# Side-chain changes in an antibody Fv against an excisionase family protein

The target was an excisionase family DNA binding protein from Actinomycetes.

Target sequence: MTRSPAPTAPKRRLTDIATGASALGVDPRTIRRWIADGRLPGYRVGGKLLRVDMADIDALVTPVTSTKVAS

Starting Fv, numbered sequentially along each chain: VH: QVQLQQSGPRLVRPSQTLSLTCAISGDSINDELSVLSWIRQSPSRGLEWLGRTFPFDPGDNDYAVSVKSRITVNPDTSRNQFTLQLNSVTPEDTALYYCARLGDIGGRRTWALLYWGQGTLVTVSS VL: QSALTQPASVSGSPGQSITISCTGTSSLIENDARLSWYQQHPDKAPKVLLYEASKRPSGVSSRFSGSKSGNTASLTISGLQAEDQADYHCSSITSNGQRVFGGGTKLTVL

This is the structural model for those sequences.
């Protein structure tokens, strides 16, 4: 029996807001609103620029469905 | 360190405009993820969110449906403050008004309201 | 009527555990990031107690815990103490950015 190689740890892919927005074809203000709405995690690194994880950006790519407005 | 200090009149007559100011010290509101909110509280309605402003994206404000036609929230990054204006008030607008803002925990943005002003009781009556 | 429903009042004796419920639609409850709990003592501003449904900020006692089941979030206070007597509010946000608070729960410590 051969043992499987150990999986490599996933790399965290933090990027700035503008890069995350470009990857989705949206305006940076949309990313900022999603962070404010709890749709997308936002990170503060080194007290400098605000960041998003590209894995979280990729997770937002889902089929669009009709959404009822809830209140 | 971060403090929100409210100011404004405590008595407003019906049909007038309610105006409140929230000044922030210990941190700048001119930040990409800054979200500044007004909330009010009354015995009959409890805590009621009124609206929010994004100082980095002025004009993209969100307002509660119940006050949307009468409310304006404006950031002023040069004075590190933001204001509430509520037009055409009635006695049902009598409430304790709070400003509040989101914050970070462990380097991550939360949308919990971590910072609150001291509250301003505004009475609307003749 | 709030879109988040809490009991108006709850009571308990020192040392007991109590639970305060917060029930809403699946869109308000299912995403942990949108759920927070606030403690409010008389004449004081609300203070965040839990964020992301169950996480405690620094300085909040481990006696406070959060959980979810179905469309109900719950705040549990174990080892009840006199200083826990306060109002408790849950909060969430809709998909279109409307923040909602529950009606609030007055906790009385007998």
């Amino acid at each position: 029996m051969t043992r499987s190689p150990a999986p490599t740890a996933p790399k965290r892919r933090l990027t700035d807001i503008a890069t995350g927005a470009s990857a989705l074809g949206v305006d940076p203000r949309t990313i900022r609103r999603w962070i404010a709405d709890g749709r997308l995690p936002g990170y503060r690194v080194g007290g400098k620029l605000l960041r998003v994880d590209m894995a979280d950006i990729d997770a937002l790519v889902t089929p669009v469905t009709s959404t009822k407005v809830a209140s | 360190q971060v403090q929100l200090q409210q100011s404004g009149p405590r008595l407003v007559r019906p049909s007038q405009t309610l105006s409140l100011t929230c000044a922030i010290s210990g941190d700048s509101i001119n930040d990409e993820l800054s979200v500044l909110s007004w909330i009010r509280q009354s015995p009959s309605r409890g805590l009621e969110w009124l609206g929010r402003t994004f100082p980095f994206d002025p004009g993209d404000n969100d307002y509660a449906v119940s006050v949307k036609s009468r409310i304006t929230v404006n950031p002023d990054t040069s004075r590190n403050q933001f204001t509430l204006q509520l037009n055409s008030v009635t006695p049902e607008d009598t409430a304790l008004y709070y400003c509040a803002r989101l914050g970070d925990i462990g380097g991550r943005r939360t949308w919990a309201l971590l910072y609150w002003g001291q509250g301003t009781l505004v009475t609307v009556s003749s | 009527q709030s879109a988040l429903t809490q009991p108006a009042s709850v009571s308990g004796s020192p040392g007991q555990s109590i639970t305060i419920s917060c029930t809403g639609t699946s869109s308000l409850i299912e995403n942990d990031a949108r759920l927070s709990w606030y403690q409010q003592h008389p004449d004081k501003a609300p203070k965040v107690l839990l964020y992301e449904a169950s996480k405690r900020p620094s300085g909040v006692s481990s006696r406070f815990s959060g959980s979810k089941s179905g469309n109900t979030a719950s705040l549990t206070i174990s080892g009840l103490q006199a200083e826990d007597q306060a109002d408790y509010h849950c909060s969430s946000i809709t998909s279109n950015g409307q923040r909602v608070f529950g009606g609030g729960t007055k906790l009385t410590v007998l």

All structures and binding effects described here were predicted by computation, and none was measured in a laboratory.

## L:S95T

The first mutant carried L:S95T in CDR-L3 (L: and H: mark the binder's light and heavy chains; target residues have no prefix). The serine grazed D37 and R39. The prediction was that this change would leave binding much as it was. Threonine brushed only R39, so its extra methyl group apparently added little. The starting design remained the running best.

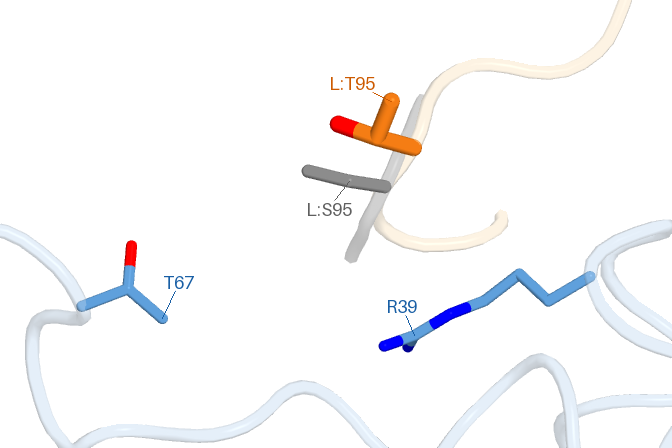
L:S95T is shown with target R39 and T67, with the old side chain gray, the new one orange and target residues blue. Each close-up shows one of several predicted models, with close polar atoms joined by dashes; the description keeps to bonds found in a majority of the models.

## L:N96V

L:N96V replaced a CDR-L3 asparagine that had no lasting contact with the target. In the model, the binder became no more or less sticky. Valine found no steady partner either, which probably explained the tolerance.

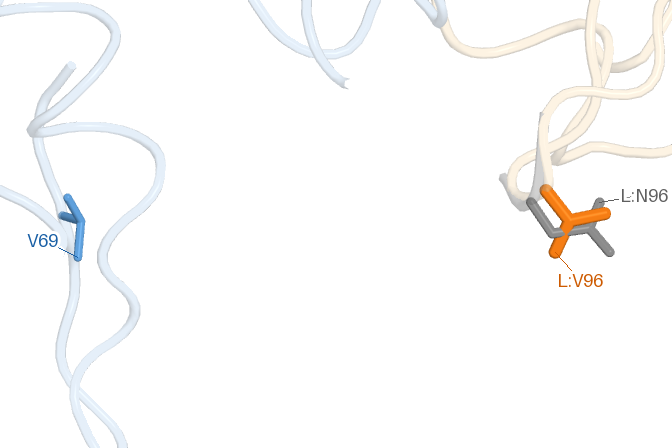
L:N96V is shown with target V69.

## L:R34H

L:R34H altered a CDR-L1 arginine that hydrogen-bonded to the backbone of D37 but lay near the positive charge of R39. For binding, it was a probable wash. Histidine only grazed D37, so the lost hydrogen bond may have offset any relief from repulsion.

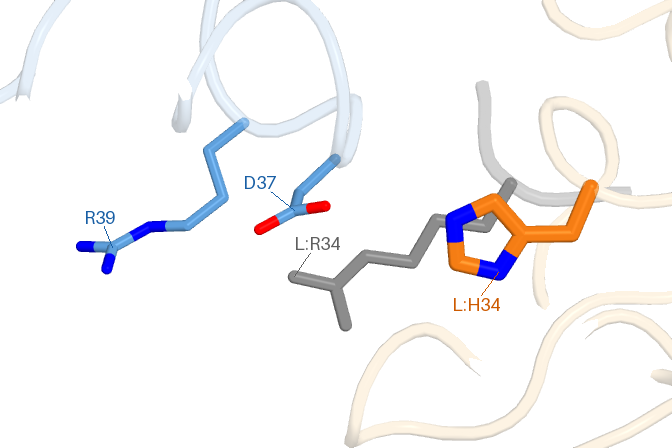
L:R34H is shown with target D37 and R39.

## H:V35I

H:V35I enlarged a CDR-H1 valine that just reached A36, on a target helix. Predicted binding moved neither up nor down. Isoleucine packed against A36, and H:D27 gained a salt bridge with K48, but H:R109 lost its packing on I35 and its backbone hydrogen bond with G42. Gains and losses may have cancelled.

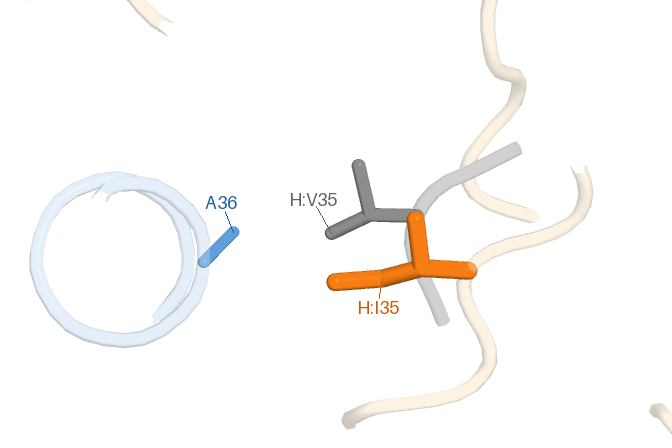
H:V35I is shown with target A36.

## L:N31T

The binder was next changed by L:N31T in CDR-L1, where asparagine hydrogen-bonded to the backbone of the loop residue G38. No net effect on binding was predicted. The shorter threonine merely brushed G38, while H:D60 gained packing and a salt bridge with R33, perhaps making up the difference.

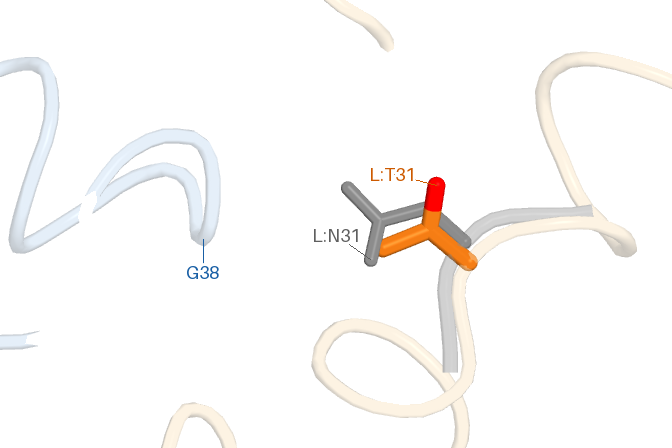
L:N31T is shown with target G38.

## H:D60E

H:D60E lengthened a CDR-H2 aspartate that formed a salt bridge with R29 and a backbone hydrogen bond to R33. With this change, binding was expected to stay about the same. Glutamate kept both interactions, packed against R29 and added a salt bridge with R33. However, H:F56 lost its packing on R32, which may have erased the benefit of the longer reach.

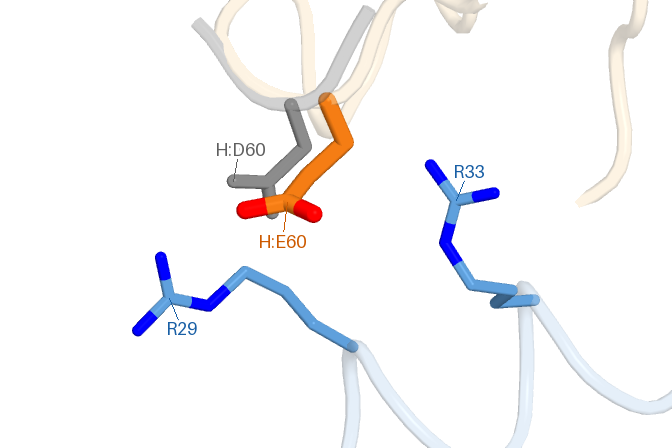
H:D60E is shown with target R29 and R33.

## H:W111Y

H:W111Y exchanged aromatic residues in CDR-H3, where tryptophan rested against A36 and D37. The modelled binder was about as sticky as the running best. Tyrosine packed against I35, A36 and G38 and hydrogen-bonded to the backbones of I35 and G38. Such bonds must repay the cost of taking polar groups out of water, and here they may have done little more than that.

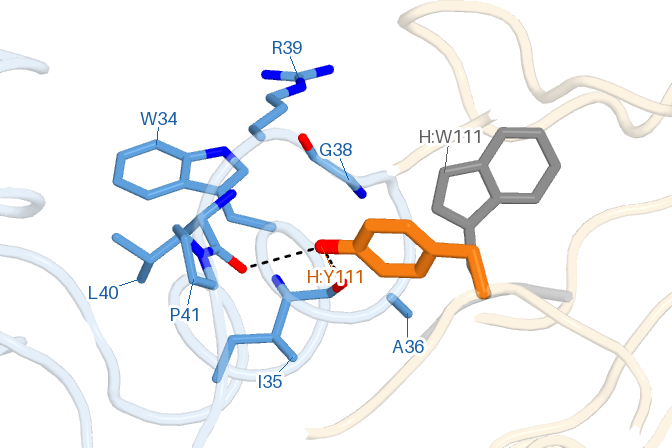
H:W111Y is shown with target residues including I35, A36 and G38.

## L:A33Y

L:A33Y placed a large ring in CDR-L1, where alanine sat against G38. The computed effect on binding was negligible. Tyrosine lay against P41 instead, apparently trading one contact for another of similar worth.

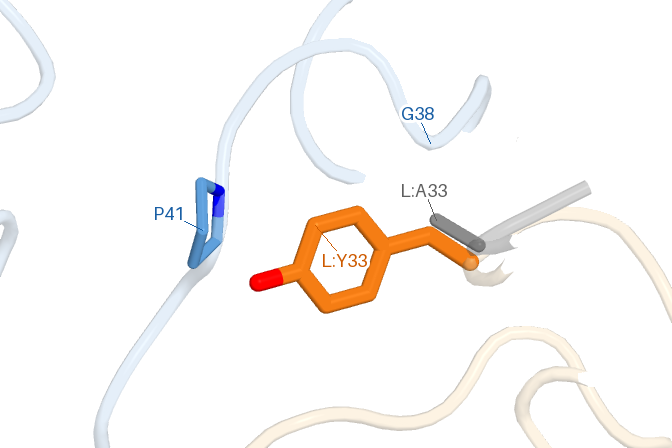
L:A33Y is shown with target G38 and P41.

## L:N96D

L:N96D put a negative charge in place of the CDR-L3 asparagine that lacked a steady target partner. Predicted binding held level. Aspartate likewise made no lasting contact, suggesting that even against an arginine-rich target, an added acid needed a partner within reach.

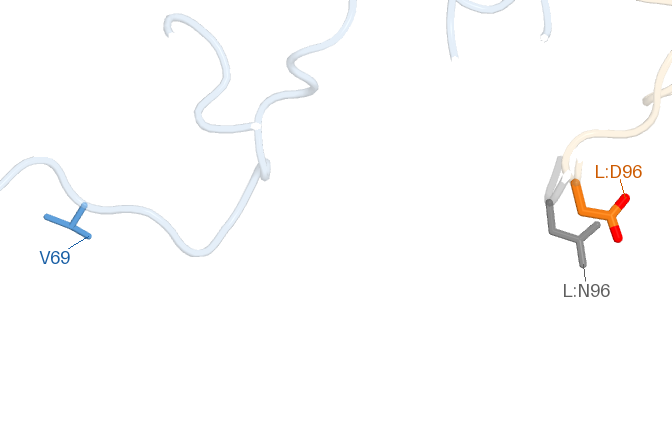
L:N96D is shown with target V69.

## H:L33F

H:L33F changed a CDR-H1 leucine that nestled against the hydrophobic I35 and L50. No net gain or loss followed in the prediction. Phenylalanine kept L50 but exchanged I35 for R44. Nearby, H:D31 packed against K48, and H:E32 gained packing on L49 and a backbone hydrogen bond with K48. Meanwhile, H:F56 lost its packing on R32 and H:D60 its salt bridge with R29, so CDR-H1 seemed to gain at the expense of CDR-H2.

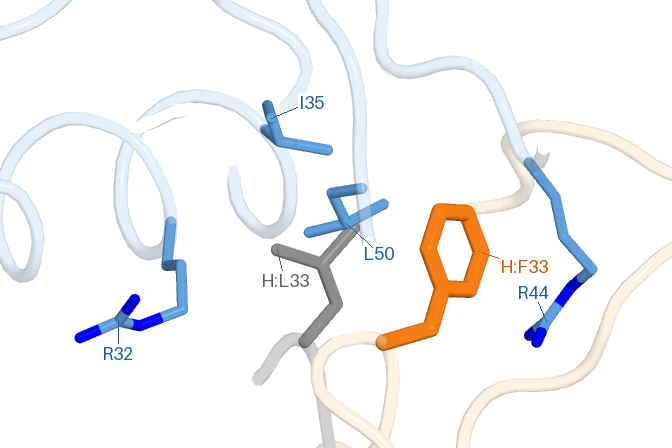
H:L33F is shown with target R32, I35, R44 and L50.

## L:T94D

L:T94D replaced a CDR-L3 threonine that made no consistent contact with the target. The model indicated that binding would be essentially untouched. Aspartate also stayed unengaged, probably too far from a partner to matter. The running best was still the starting design.

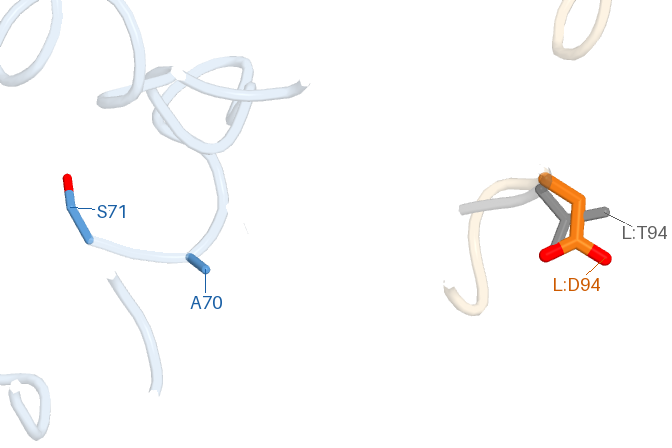
L:T94D is shown with target A70 and S71.

## L:G97S

L:G97S added a side chain in CDR-L3, where glycine only skimmed D37. In the model, the change made the binder stickier toward the target. Serine hydrogen-bonded to D37, suggesting that a small hydroxyl-bearing side chain could span the gap without crowding it. This mutant became the running best, and L:G97S was carried forward.

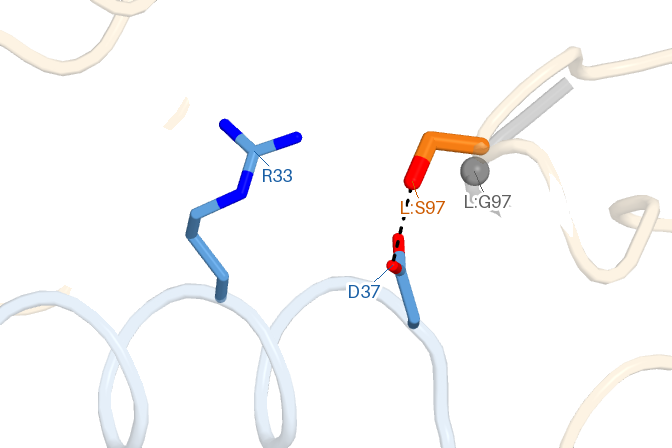
L:G97S is shown with target R33 and D37.

## H:R108V

H:R108V removed a CDR-H3 arginine that leaned on Y43, in a target strand. It was a probable draw with the running best. Valine also packed against Y43, which suggested that this contact relied on nonpolar surface more than on charge. The change was not kept.

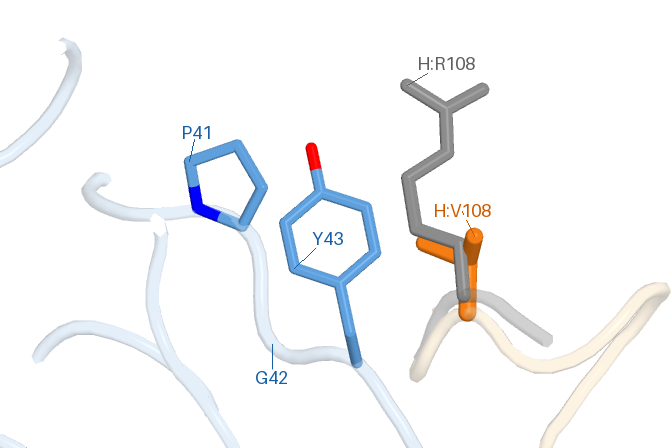
H:R108V is shown with target P41, G42 and Y43.

## H:L102V

H:L102V shortened a CDR-H3 leucine that lightly touched A36. Computed binding showed no clear shift in either direction. Valine had no steady contact, and H:F54 lost its packing on R33. The contacts did not explain why these losses were tolerated. Leucine was retained.

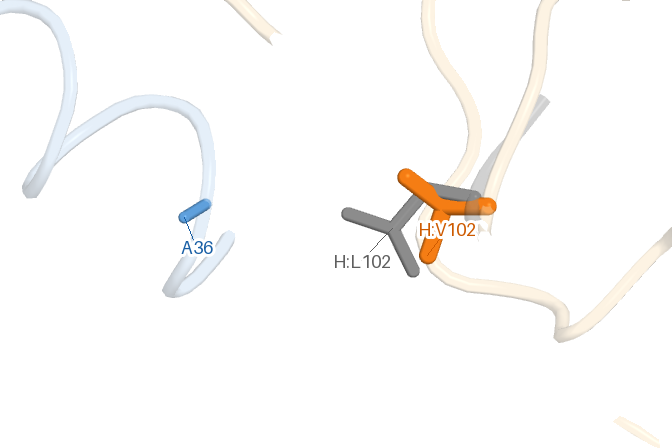
H:L102V is shown with target A36.

## L:S97Y

L:S97Y changed the CDR-L3 serine that hydrogen-bonded to D37. What followed was a predicted impairment of binding. The mutant could not be placed reliably on the target, so its contacts were uncertain. One possibility was that a site suited to serine lacked room for an aromatic ring. The running best kept serine.

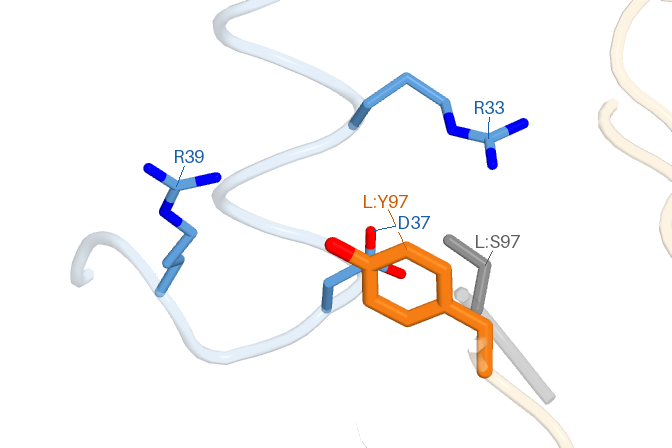
L:S97Y is shown with target R33, D37 and R39.

## H:R109P

H:R109P replaced a CDR-H3 arginine that packed against I35 and G42, shared a backbone hydrogen bond with G42 and lay close to the like-charged R44. With this change, binding was expected to be greatly improved.

Proline packed along G42, Y43 and R44, and the backbone of H:L33 gained a hydrogen bond to R44. The backbone bond to G42 disappeared, as did the one between H:G107 and R44, and H:W111 lost packing on G38. Removing a positive charge beside R44 and stiffening the loop may together have outweighed these losses, although this mutant could not separate the two effects. It became the running best, carrying both L:G97S and H:R109P.

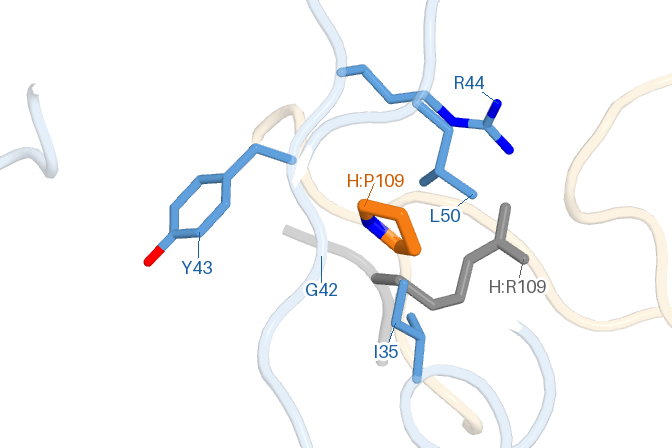
H:R109P is shown with target I35, G42, Y43, R44 and L50.

## H:W111T

H:W111T put a small polar residue in place of the CDR-H3 tryptophan, which in the running best only grazed A36 and G38. The change rendered the modelled binder stickier. Threonine packed against D37, and H:D60 gained packing on R33. A compact side chain may have fitted this end of the target helix better than a large ring, consistent with tyrosine offering no advantage, though tyrosine was tried before the changes at L:97 and H:109. H:W111T was kept.

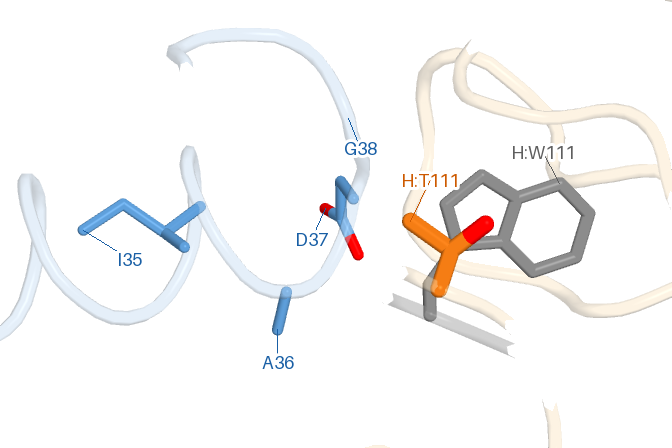
H:W111T is shown with target I35, A36, D37 and G38.

## L:G97S, H:R109P and H:W111T together

The best design overall combined these three changes. Its predicted binding was far better than that of the starting Fv, and its interface was modelled with confidence.

Final Fv: VH: QVQLQQSGPRLVRPSQTLSLTCAISGDSINDELSVLSWIRQSPSRGLEWLGRTFPFDPGDNDYAVSVKSRITVNPDTSRNQFTLQLNSVTPEDTALYYCARLGDIGGRPTTALLYWGQGTLVTVSS VL: QSALTQPASVSGSPGQSITISCTGTSSLIENDARLSWYQQHPDKAPKVLLYEASKRPSGVSSRFSGSKSGNTASLTISGLQAEDQADYHCSSITSNSQRVFGGGTKLTVL

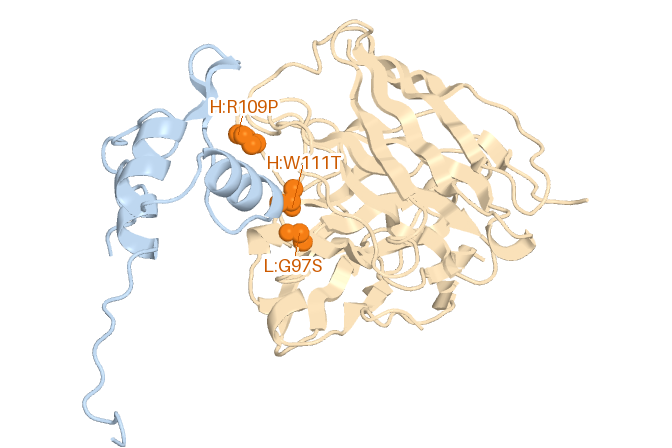
The whole final complex is shown with the target pale blue, the binder pale orange and the side chains changed by L:G97S, H:R109P and H:W111T as orange spheres.

## What the predictions favored against this target

The favored design met the target's basic surface with heavy-chain acids. H:D31 paired with R44 and K48, H:D104 with R44, H:E32 and H:D57 with R32, and H:D60 and H:D62 with R33. Hydrophobic side chains lay among them: H:L33 against R32, I35 and L50, H:F54 against R33 and A36, H:F56 against R32, and H:L102 against A36. Most of these positions were never varied, so their roles were inferred from modelled contacts.

The acidic D37 formed a second focus, with a salt bridge to H:R52, packing from L:I93 and H:T111, and hydrogen bonds from L:S97 and, at its backbone, L:R34. Beside it, L:N31 and L:A33 held G38.

The clearest predicted preferences were for compact side chains: serine at L:97, which in the final model hydrogen-bonded to both R33 and D37; threonine at H:111; and above all proline at H:109, lying along G42 to R44. The predictions argued against tyrosine at L:97, against arginine at H:109 beside R44 and, in the final setting, against tryptophan at H:111. They offered no reward for the changes tried at L:94 to L:96, or for new contacts that came at the cost of existing ones.